Designing an antibody Fv against a Martelella DUF3572 family protein

Target, a DUF3572 family protein from Martelella (possibly one domain of it): MQHFQKETEKTAPDEDLAIAILVWLSNEPDMLNRFCALSGVEAGQLRALTEDPGFERAMIGFIAGHEPTLMAFCNDNGIAPETISRAWQKLEYGEGSGR

Starting Fv, numbered sequentially along each chain (H: heavy, L: light; target residues take no prefix): VH: QVQLQESGPGLVAPSQSLSITCTVSGFSLSDYIMNWVRQPPGKGLEWLGMILIIDIPLYNSALKSRLSISKDNSKSQVFLKMNSLHTDDTARYYCARVDKTGALYWGQGTTVTVSS VL: DIVLTQSPASLSASVGETVTITCRASGNIDIQLAWYQQKQGKSPQLLVYYVDKLEDGVPSRFSGSGSGTQYSLKINSLQPDDFGSYYCQHTGYPLTFGGGTKLEIK

Modelled complex:
Amino acid sequence: MQHFQKETEKTAPDEDLAIAILVWLSNEPDMLNRFCALSGVEAGQLRALTEDPGFERAMIGFIAGHEPTLMAFCNDNGIAPETISRAWQKLEYGEGSGR
Amino acid sequence: QVQLQESGPGLVAPSQSLSITCTVSGFSLSDYIMNWVRQPPGKGLEWLGMILIIDIPLYNSALKSRLSISKDNSKSQVFLKMNSLHTDDTARYYCARVDKTGALYWGQGTTVTVSS
Amino acid sequence: DIVLTQSPASLSASVGETVTITCRASGNIDIQLAWYQQKQGKSPQLLVYYVDKLEDGVPSRFSGSGSGTQYSLKINSLQPDDFGSYYCQHTGYPLTFGGGTKLEIK
Repeated sequence: MQHFQKETEKTAPDEDLAIAILVWLSNEPDMLNRFCALSGVEAGQLRALTEDPGFERAMIGFIAGHEPTLMAFCNDNGIAPETISRAWQKLEYGEGSGR
Repeated sequence: QVQLQESGPGLVAPSQSLSITCTVSGFSLSDYIMNWVRQPPGKGLEWLGMILIIDIPLYNSALKSRLSISKDNSKSQVFLKMNSLHTDDTARYYCARVDKTGALYWGQGTTVTVSS
Repeated sequence: DIVLTQSPASLSASVGETVTITCRASGNIDIQLAWYQQKQGKSPQLLVYYVDKLEDGVPSRFSGSGSGTQYSLKINSLQPDDFGSYYCQHTGYPLTFGGGTKLEIK
């Protein structure tokens, strides 16, 4: 059995995707407020979040965790939802691996 | 009606810093992400960075250590600073407004020559 | 970062001809592609966004197409005003540009 080999290494550099989500949130005040409320991050702390080791997980998890939000982001940015799903699965799959 | 006007130093010596101001009219900087792009003579376009509506700058990773982007919404101005100039930084520098489609609407640009 | 490879780098054509310029992306960019025209000494001007949507005021002889990693700009019935340089752009983060195509009169 040929293991599922990887178009995925080319499909989503997680940092670039996380930044694209931040860019989208900056244009979506309601979504930005929801992100801040759910994550506990204040709007004034968003710059510091971009340097935090959990940045990719915070951004991608927010989008992936709510299908209407996922679809809104993907439609606004012309990104296939599967790109987000793959990125989120990669973050979850790596969870607990002894980092 | 929408206008973007870049103003820069023209000629700068190597190792010094470049500062360019983009003055906008016909829209508010609190509503749009702004970008900087450059074009060396006879060459293509290179994205330098952007500043988000929420005042977070993002940079081309290859140039990040030398770039600073900021803005002043009340003055309708966006600022680009680039440190440690080389002759290869000779280019026409543009500011550009972007909308939600990702399309860029360009200023007229200002030429900067880096030479001794 | 997405690398965009335009071809050809330069092209000679006559008024009235139809030409096609291609832009190949190093990875799937979905609909995150725009095209610009730059006339000598001028700023780039938007022609097409979201792959195939014409900017207001752009003549219908311009058309964009493509998906995934392969994209094209077609110019039917070239006019004298169409000669100049053309650039494709990845509109997602980080923004990148193709190397350009110079369209010259034959």

All structures and outcomes here are model predictions, and none is an experimental result.

In CDR-L3, L:Tyr93 packs against Asp16, Ile19 and Ala20 on a target helix. What does L:Y93L do to binding?

Result: It greatly weakens predicted binding, so the starting design remains the parent sequence, the best so far. The variant cannot be placed reliably on the target. Leucine is hydrophobic too, but probably cannot cover this patch as a broad aromatic ring does.

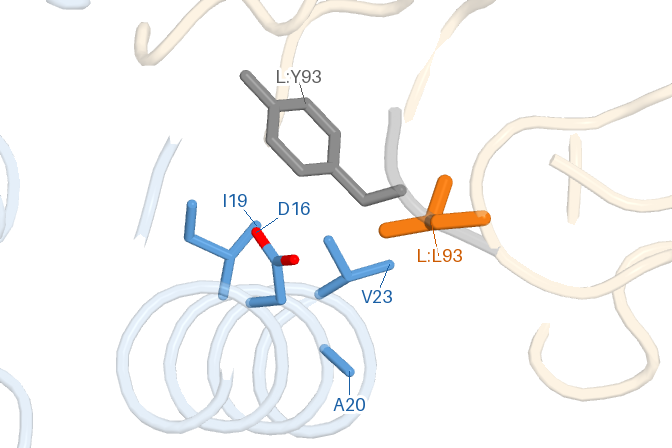
L:Y93L beside Asp16, Ile19 and Ala20, with the old side chain gray, the new one orange and target residues blue. Dashes in these pictures mark polar contacts in a single prediction; the text counts only contacts that most of the models share.

H:Ile53 in CDR-H2 rests on Asn27, and L:Asp30 in CDR-L1 on Gly78. What is the likely effect of H:I53P/L:D30E?

Result: Likely a gain in binding, and this variant becomes the parent sequence. H:Pro53 only grazes Ser26 and Asn27, while L:Glu30 stays on Gly78. Proline may stiffen its loop and glutamate reaches farther than aspartate, but neither can be credited alone.

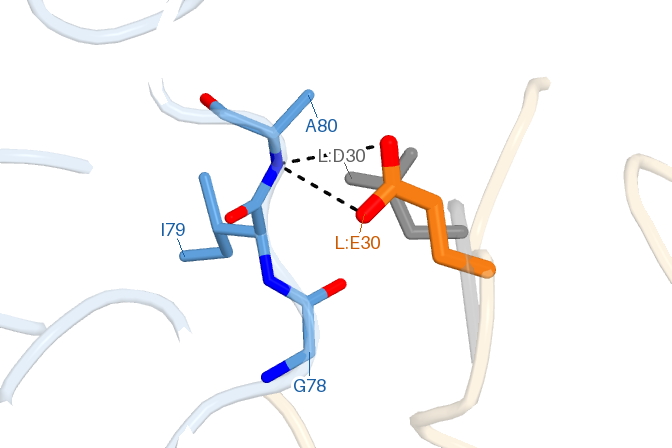
L:D30E beside Gly78, Ile79 and Ala80.

H:Ile54, also in CDR-H2, lies against Ser26. Does H:I54T weaken or strengthen the grip on the target?

Result: Neither; the predicted grip is essentially unchanged, and the parent sequence stays. H:Thr54 brushes Ser26 and Leu32. Since a smaller, more polar residue serves about as well, this contact probably contributes little.

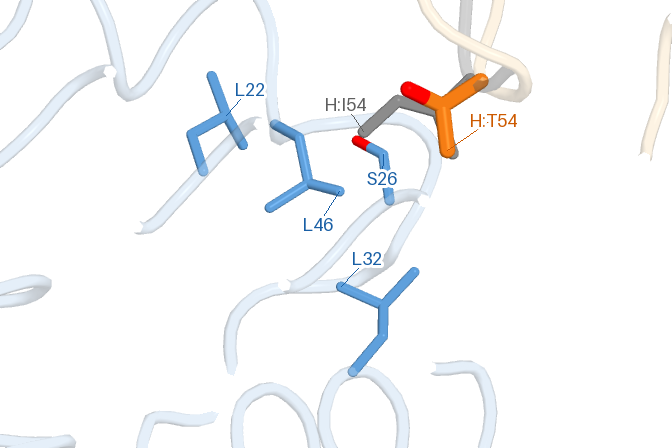
H:I54T beside Leu22, Ser26, Leu32 and Leu46.

H:Ile56 in CDR-H2 packs against Leu46, Arg47 and Thr50, and L:Pro94 in CDR-L3 against Asp16. Would we regret ordering H:I56M/L:P94G?

Result: Probably; predicted binding gets much worse, and both substitutions are dropped. The binder shifts, H:Met56 trades Leu46 for Leu22, L:Gly94 makes no lasting contact, and L:Glu30 leaves Gly78. Both new residues are more flexible, so either may loosen the fit.

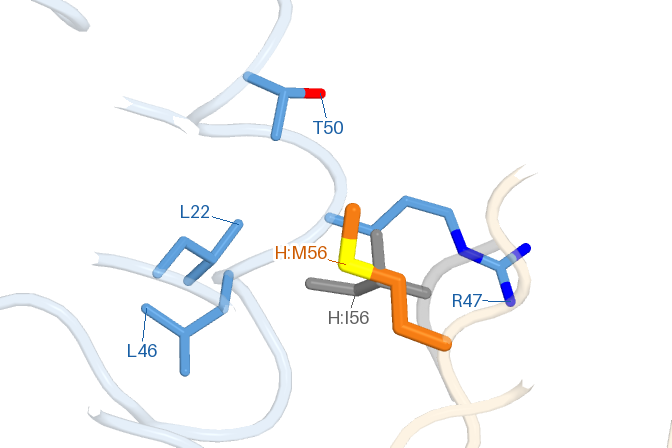
H:I56M beside Leu22, Leu46, Arg47 and Thr50.

H:Asp31 in CDR-H1 grazes Asn27, and H:Pro53 grazes Ser26 and Asn27. H:Leu52 in CDR-H2 covers Leu22, Val23 and Ser26, while L:Tyr93 covers Asp16, Ile19 and Ala20. Does H:D31V/H:L52M/H:P53A/L:Y93W bind more tightly than the parent sequence?

Result: No; computed binding is weaker, and the variant is set aside. H:Val31 and H:Met52 keep the old contacts, H:Ala53 brushes only Ser26, and L:Trp93 keeps its packing and adds a hydrogen bond to Asp16. L:Glu30 leaves Gly78 and hydrogen-bonds to Thr83, and L:Gln32 gains Ile79. These contacts do not explain the loss.

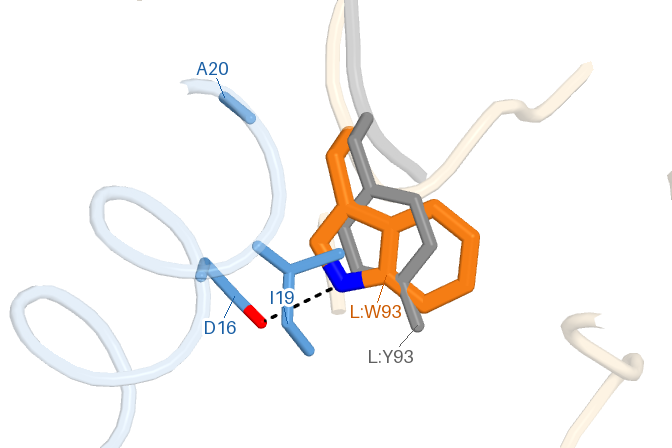
L:Y93W beside Asp16, Ile19 and Ala20.

L:Glu30 sits against Gly78 in a target loop. Is the effect of L:E30I on affinity positive, negative or null?

Result: Negative, as modelled, so glutamate stays. L:Ile30 still touches Gly78, but L:Gln32 moves its hydrogen bond from the backbone of Asn77 to the side chain, H:Leu52 loses Val23, and L:Tyr93 loses Ala20. A branched hydrophobic residue here may nudge the whole binder out of its best position.

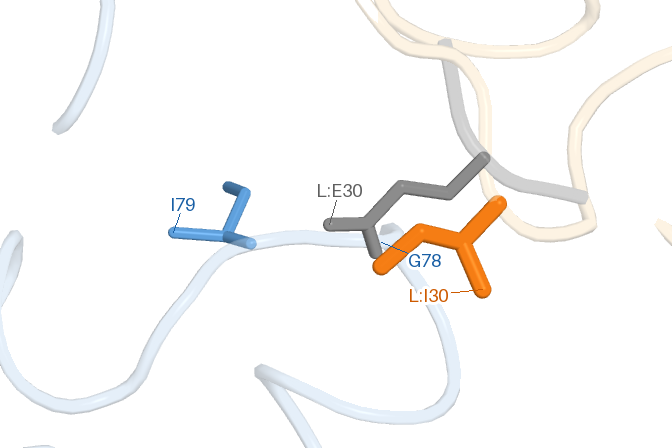
L:E30I beside Gly78 and Ile79, with the old binder laid onto the new pose.

H:Tyr32 in CDR-H1 has no consistent target contact, and H:Pro53 lightly touches Ser26 and Asn27. What does H:Y32V/H:P53L do to binding?

Result: It weakens predicted binding and is not kept. H:Val32 also stays clear of the target, H:Leu53 packs against Ser26, and L:Tyr93 loses Ala20. Removing either the tyrosine ring or the rigid proline could alter how the loops sit.

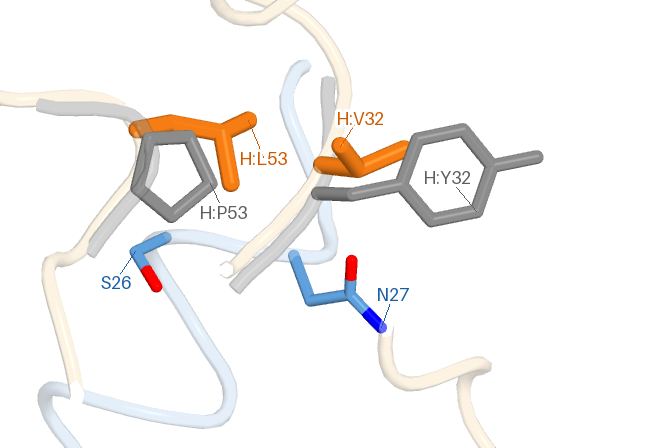
H:P53L and H:Y32V, with Ser26 and Asn27.

H:Leu52 lies across Leu22, Val23 and Ser26, and H:Pro57 in CDR-H2 meets Arg47. What is the likely effect of H:L52Y/H:P57E?

Result: Likely a large loss in binding, so the parent sequence stands. No dependable binding mode emerges. Tyrosine may be too bulky against this helix, and although glutamate could in principle pair with Arg47, it may disturb the loop.

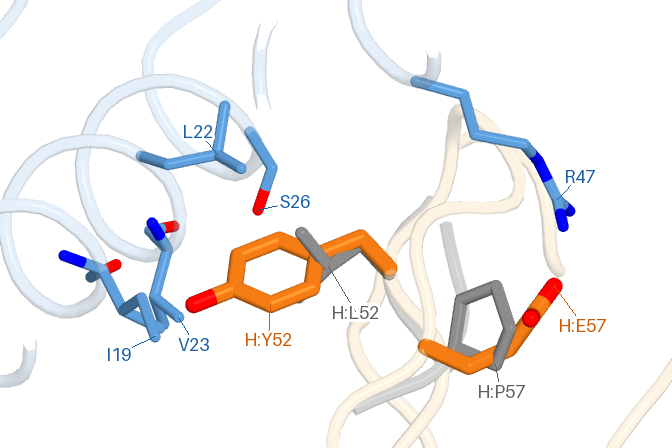
H:L52Y/H:P57E laid onto the earlier design's pose, beside Ile19, Leu22, Val23, Ser26 and Arg47.

Along that same helix, H:Leu58 in CDR-H2 touches Ile19, close to the patch under H:Leu52. Does H:L52V/H:L58V loosen or tighten the grip?

Result: It loosens the predicted grip severely, and both leucines stay. The variant finds no convincing position on the target. Valine is a carbon shorter and branches near the backbone, so one or both valines may fall short of the hydrophobic surface.

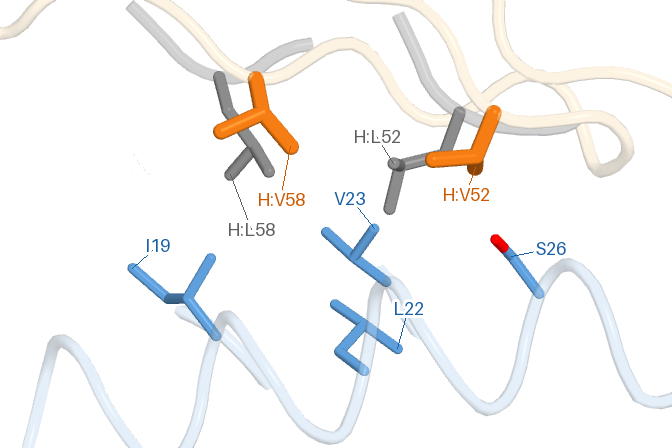
H:L52V/H:L58V beside Ile19, Leu22, Val23 and Ser26.

H:Pro57 contacts Arg47, and its neighbor H:Leu58 contacts Ile19. Is H:P57G/H:L58H an order we would regret?

Result: Probably; modelled binding is far worse, and the variant is dropped. How it would sit on the target is uncertain. Glycine may slacken the loop, and polar histidine is plausibly a poor partner for Ile19.

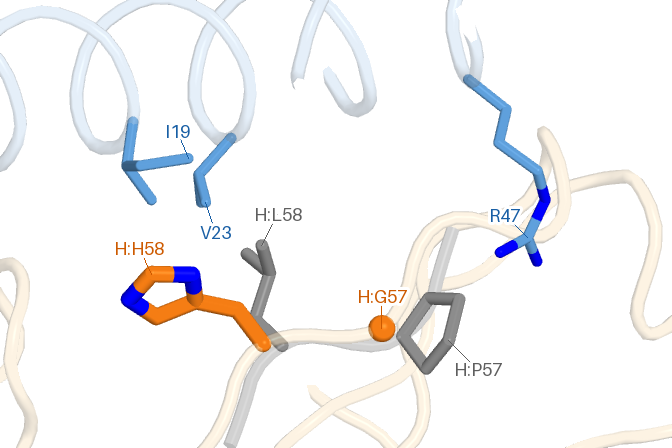
H:L58H and H:P57G beside Ile19, Val23 and Arg47.

H:Ile54 rests on Ser26, and H:Leu58 on Ile19. Does H:I54F/H:L58S hold the target more tightly than the parent sequence?

Result: No; predicted binding is weaker, and neither substitution is kept. H:Phe54 reaches Leu32 and Leu46 as well as Ser26, but H:Ser58 scarcely meets Ile19, and H:Leu52 loses Ser26. Lost hydrophobic cover on Ile19 may be the cause, or the new ring may crowd its neighbors.

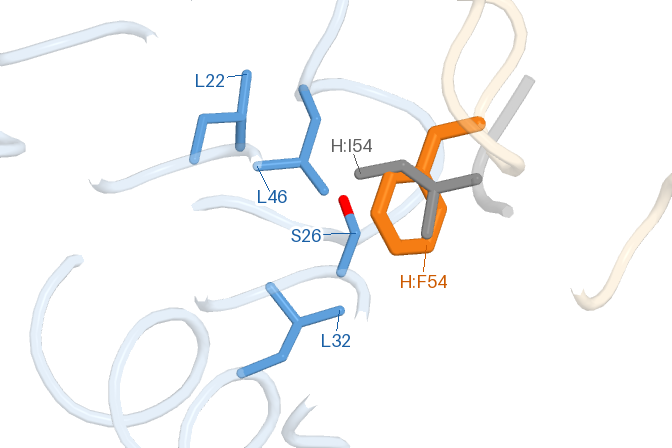
H:I54F beside Leu22, Ser26, Leu32 and Leu46.

L:Tyr50 in CDR-L2 hydrogen-bonds to the Asp76 backbone in the starting design, but has no stable contact in the parent sequence. Is the effect of L:Y50R on affinity positive, negative or null?

Result: Positive, as computed, giving a new parent sequence. L:Arg50 hydrogen-bonds to the backbone of Asn75 and Asp76. These lie near the end of a helix, where free carbonyl oxygens probably suit a long, positively charged donor.

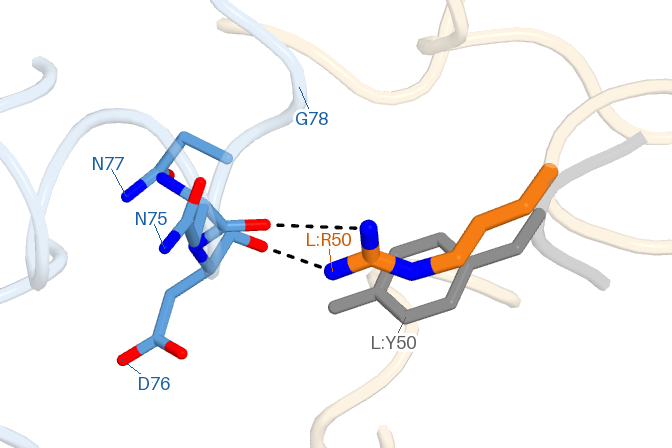
L:Y50R beside Asn75, Asp76, Asn77 and Gly78.

H:Ile33 in CDR-H1 packs against Asn27, while H:Ala103 in CDR-H3 has no regular target contact. What does H:I33T/H:A103M do to binding?

Result: It strengthens predicted binding, and both are carried forward. H:Thr33 hydrogen-bonds to Asn27, and H:Pro53 now packs against that residue too. Giving the amide a polar partner is a plausible reason, though H:Met103, still off the target, could help indirectly.

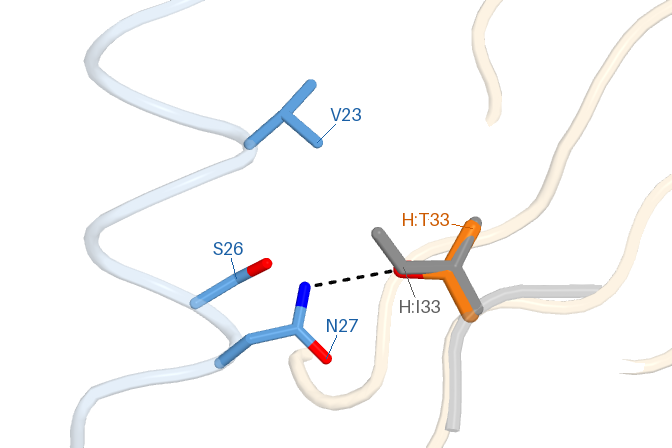
H:I33T beside Val23, Ser26 and Asn27.

H:Leu58 touches Ile19, and L:Ile31 in CDR-L1 touches Gly78. L:Arg50 bonds to the Asn75 and Asp76 backbone and packs on Asp76, while L:Leu95 in CDR-L3 makes no sustained contact. What is the likely effect of H:L58F/L:I31K/L:R50Y/L:L95P?

Result: Likely a gain in binding, and all four enter the parent sequence. H:Phe58 spans Ile19 and Leu22, and L:Lys31 adds a backbone-to-backbone hydrogen bond with Gly78. The restored L:Tyr50 holds Asp76 but not Asn75, and L:Pro95 stays off the target. H:Lys100 in CDR-H3 gains packing on Asp76, while L:Pro94 loses Asp16. Wider hydrophobic cover and the new backbone bond may both help, but no substitution is isolated.

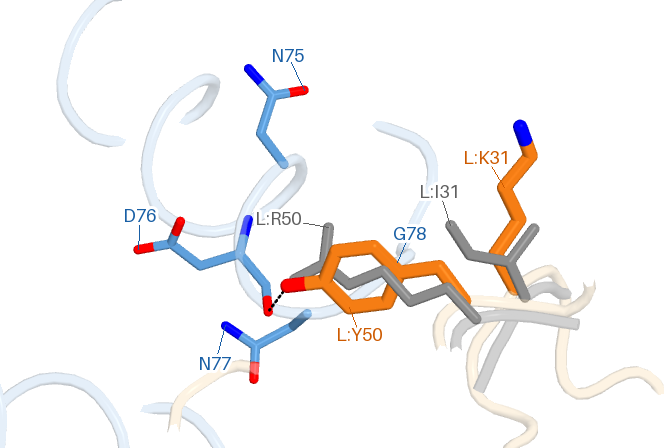
L:R50Y and L:I31K beside Asn75, Asp76, Asn77 and Gly78.

H:Pro57 now only skims Arg47. Does H:P57T weaken or strengthen the grip?

Result: Neither; the modelled grip holds steady, and the parent sequence is retained. H:Thr57 skims Arg47 in the same way, suggesting that proline is not essential in this background.

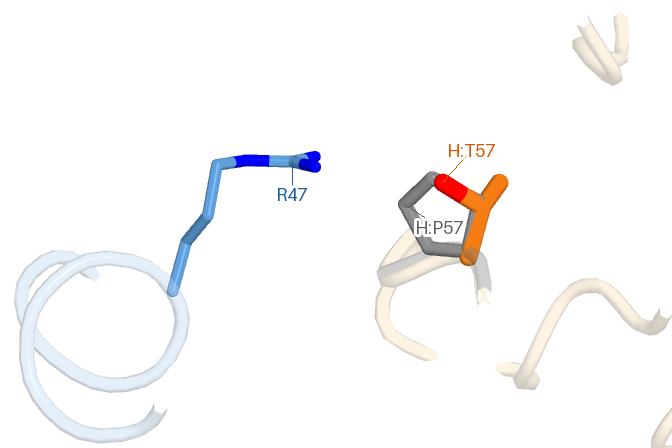
H:P57T beside Arg47.

The best design overall carries H:I33T/H:I53P/H:L58F/H:A103M/L:D30E/L:I31K/L:L95P. Its interface is confidently modelled, and it is predicted to bind far better than the start.

Final sequence: VH: QVQLQESGPGLVAPSQSLSITCTVSGFSLSDYTMNWVRQPPGKGLEWLGMILPIDIPFYNSALKSRLSISKDNSKSQVFLKMNSLHTDDTARYYCARVDKTGMLYWGQGTTVTVSS VL: DIVLTQSPASLSASVGETVTITCRASGNIEKQLAWYQQKQGKSPQLLVYYVDKLEDGVPSRFSGSGSGTQYSLKINSLQPDDFGSYYCQHTGYPPTFGGGTKLEIK

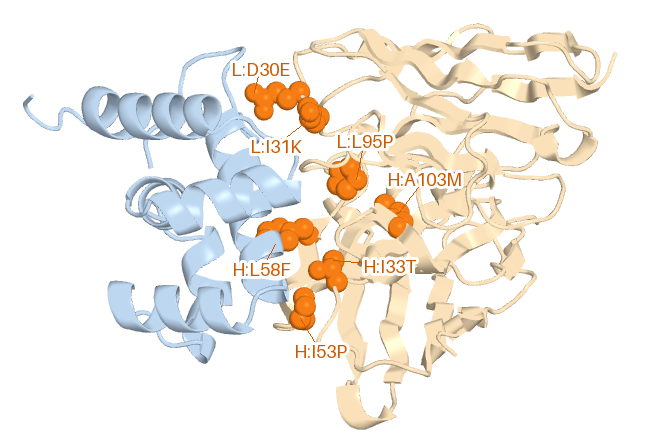
The whole final complex, with the target pale blue, the binder pale orange and side chains that differ from the start as orange spheres.

The predictions favor hydrophobic cover along the target helix from Asp16 to Ser26: tyrosine at L:93, leucine at H:52, and leucine or phenylalanine at H:58. H:Ile56 covers a second patch at Leu46, Arg47 and Thr50, beside a backbone hydrogen bond from H:Asp55 to Arg47.

Around these patches, they favor polar partners. H:Thr33 bonds to Asn27, H:Lys100 forms salt bridges with Glu28 and Asp76, and arginine or tyrosine at L:50 can bond to the Asp76 backbone. L:Lys31 pairs with Gly78 through its backbone, L:Gln32 packs against Ile79, and L:Glu30 bonds to Thr83 and the Ala80 backbone. Proline at H:53 is part of an improved variant, while H:54 and H:57 each tolerate threonine.

The clearest things to avoid are leucine at L:93 and isoleucine at L:30. The predictions also disfavor variants that resize H:52, put a small or polar residue at H:58, or bring glycine into H:57 or L:94, though each of those changes comes with other substitutions.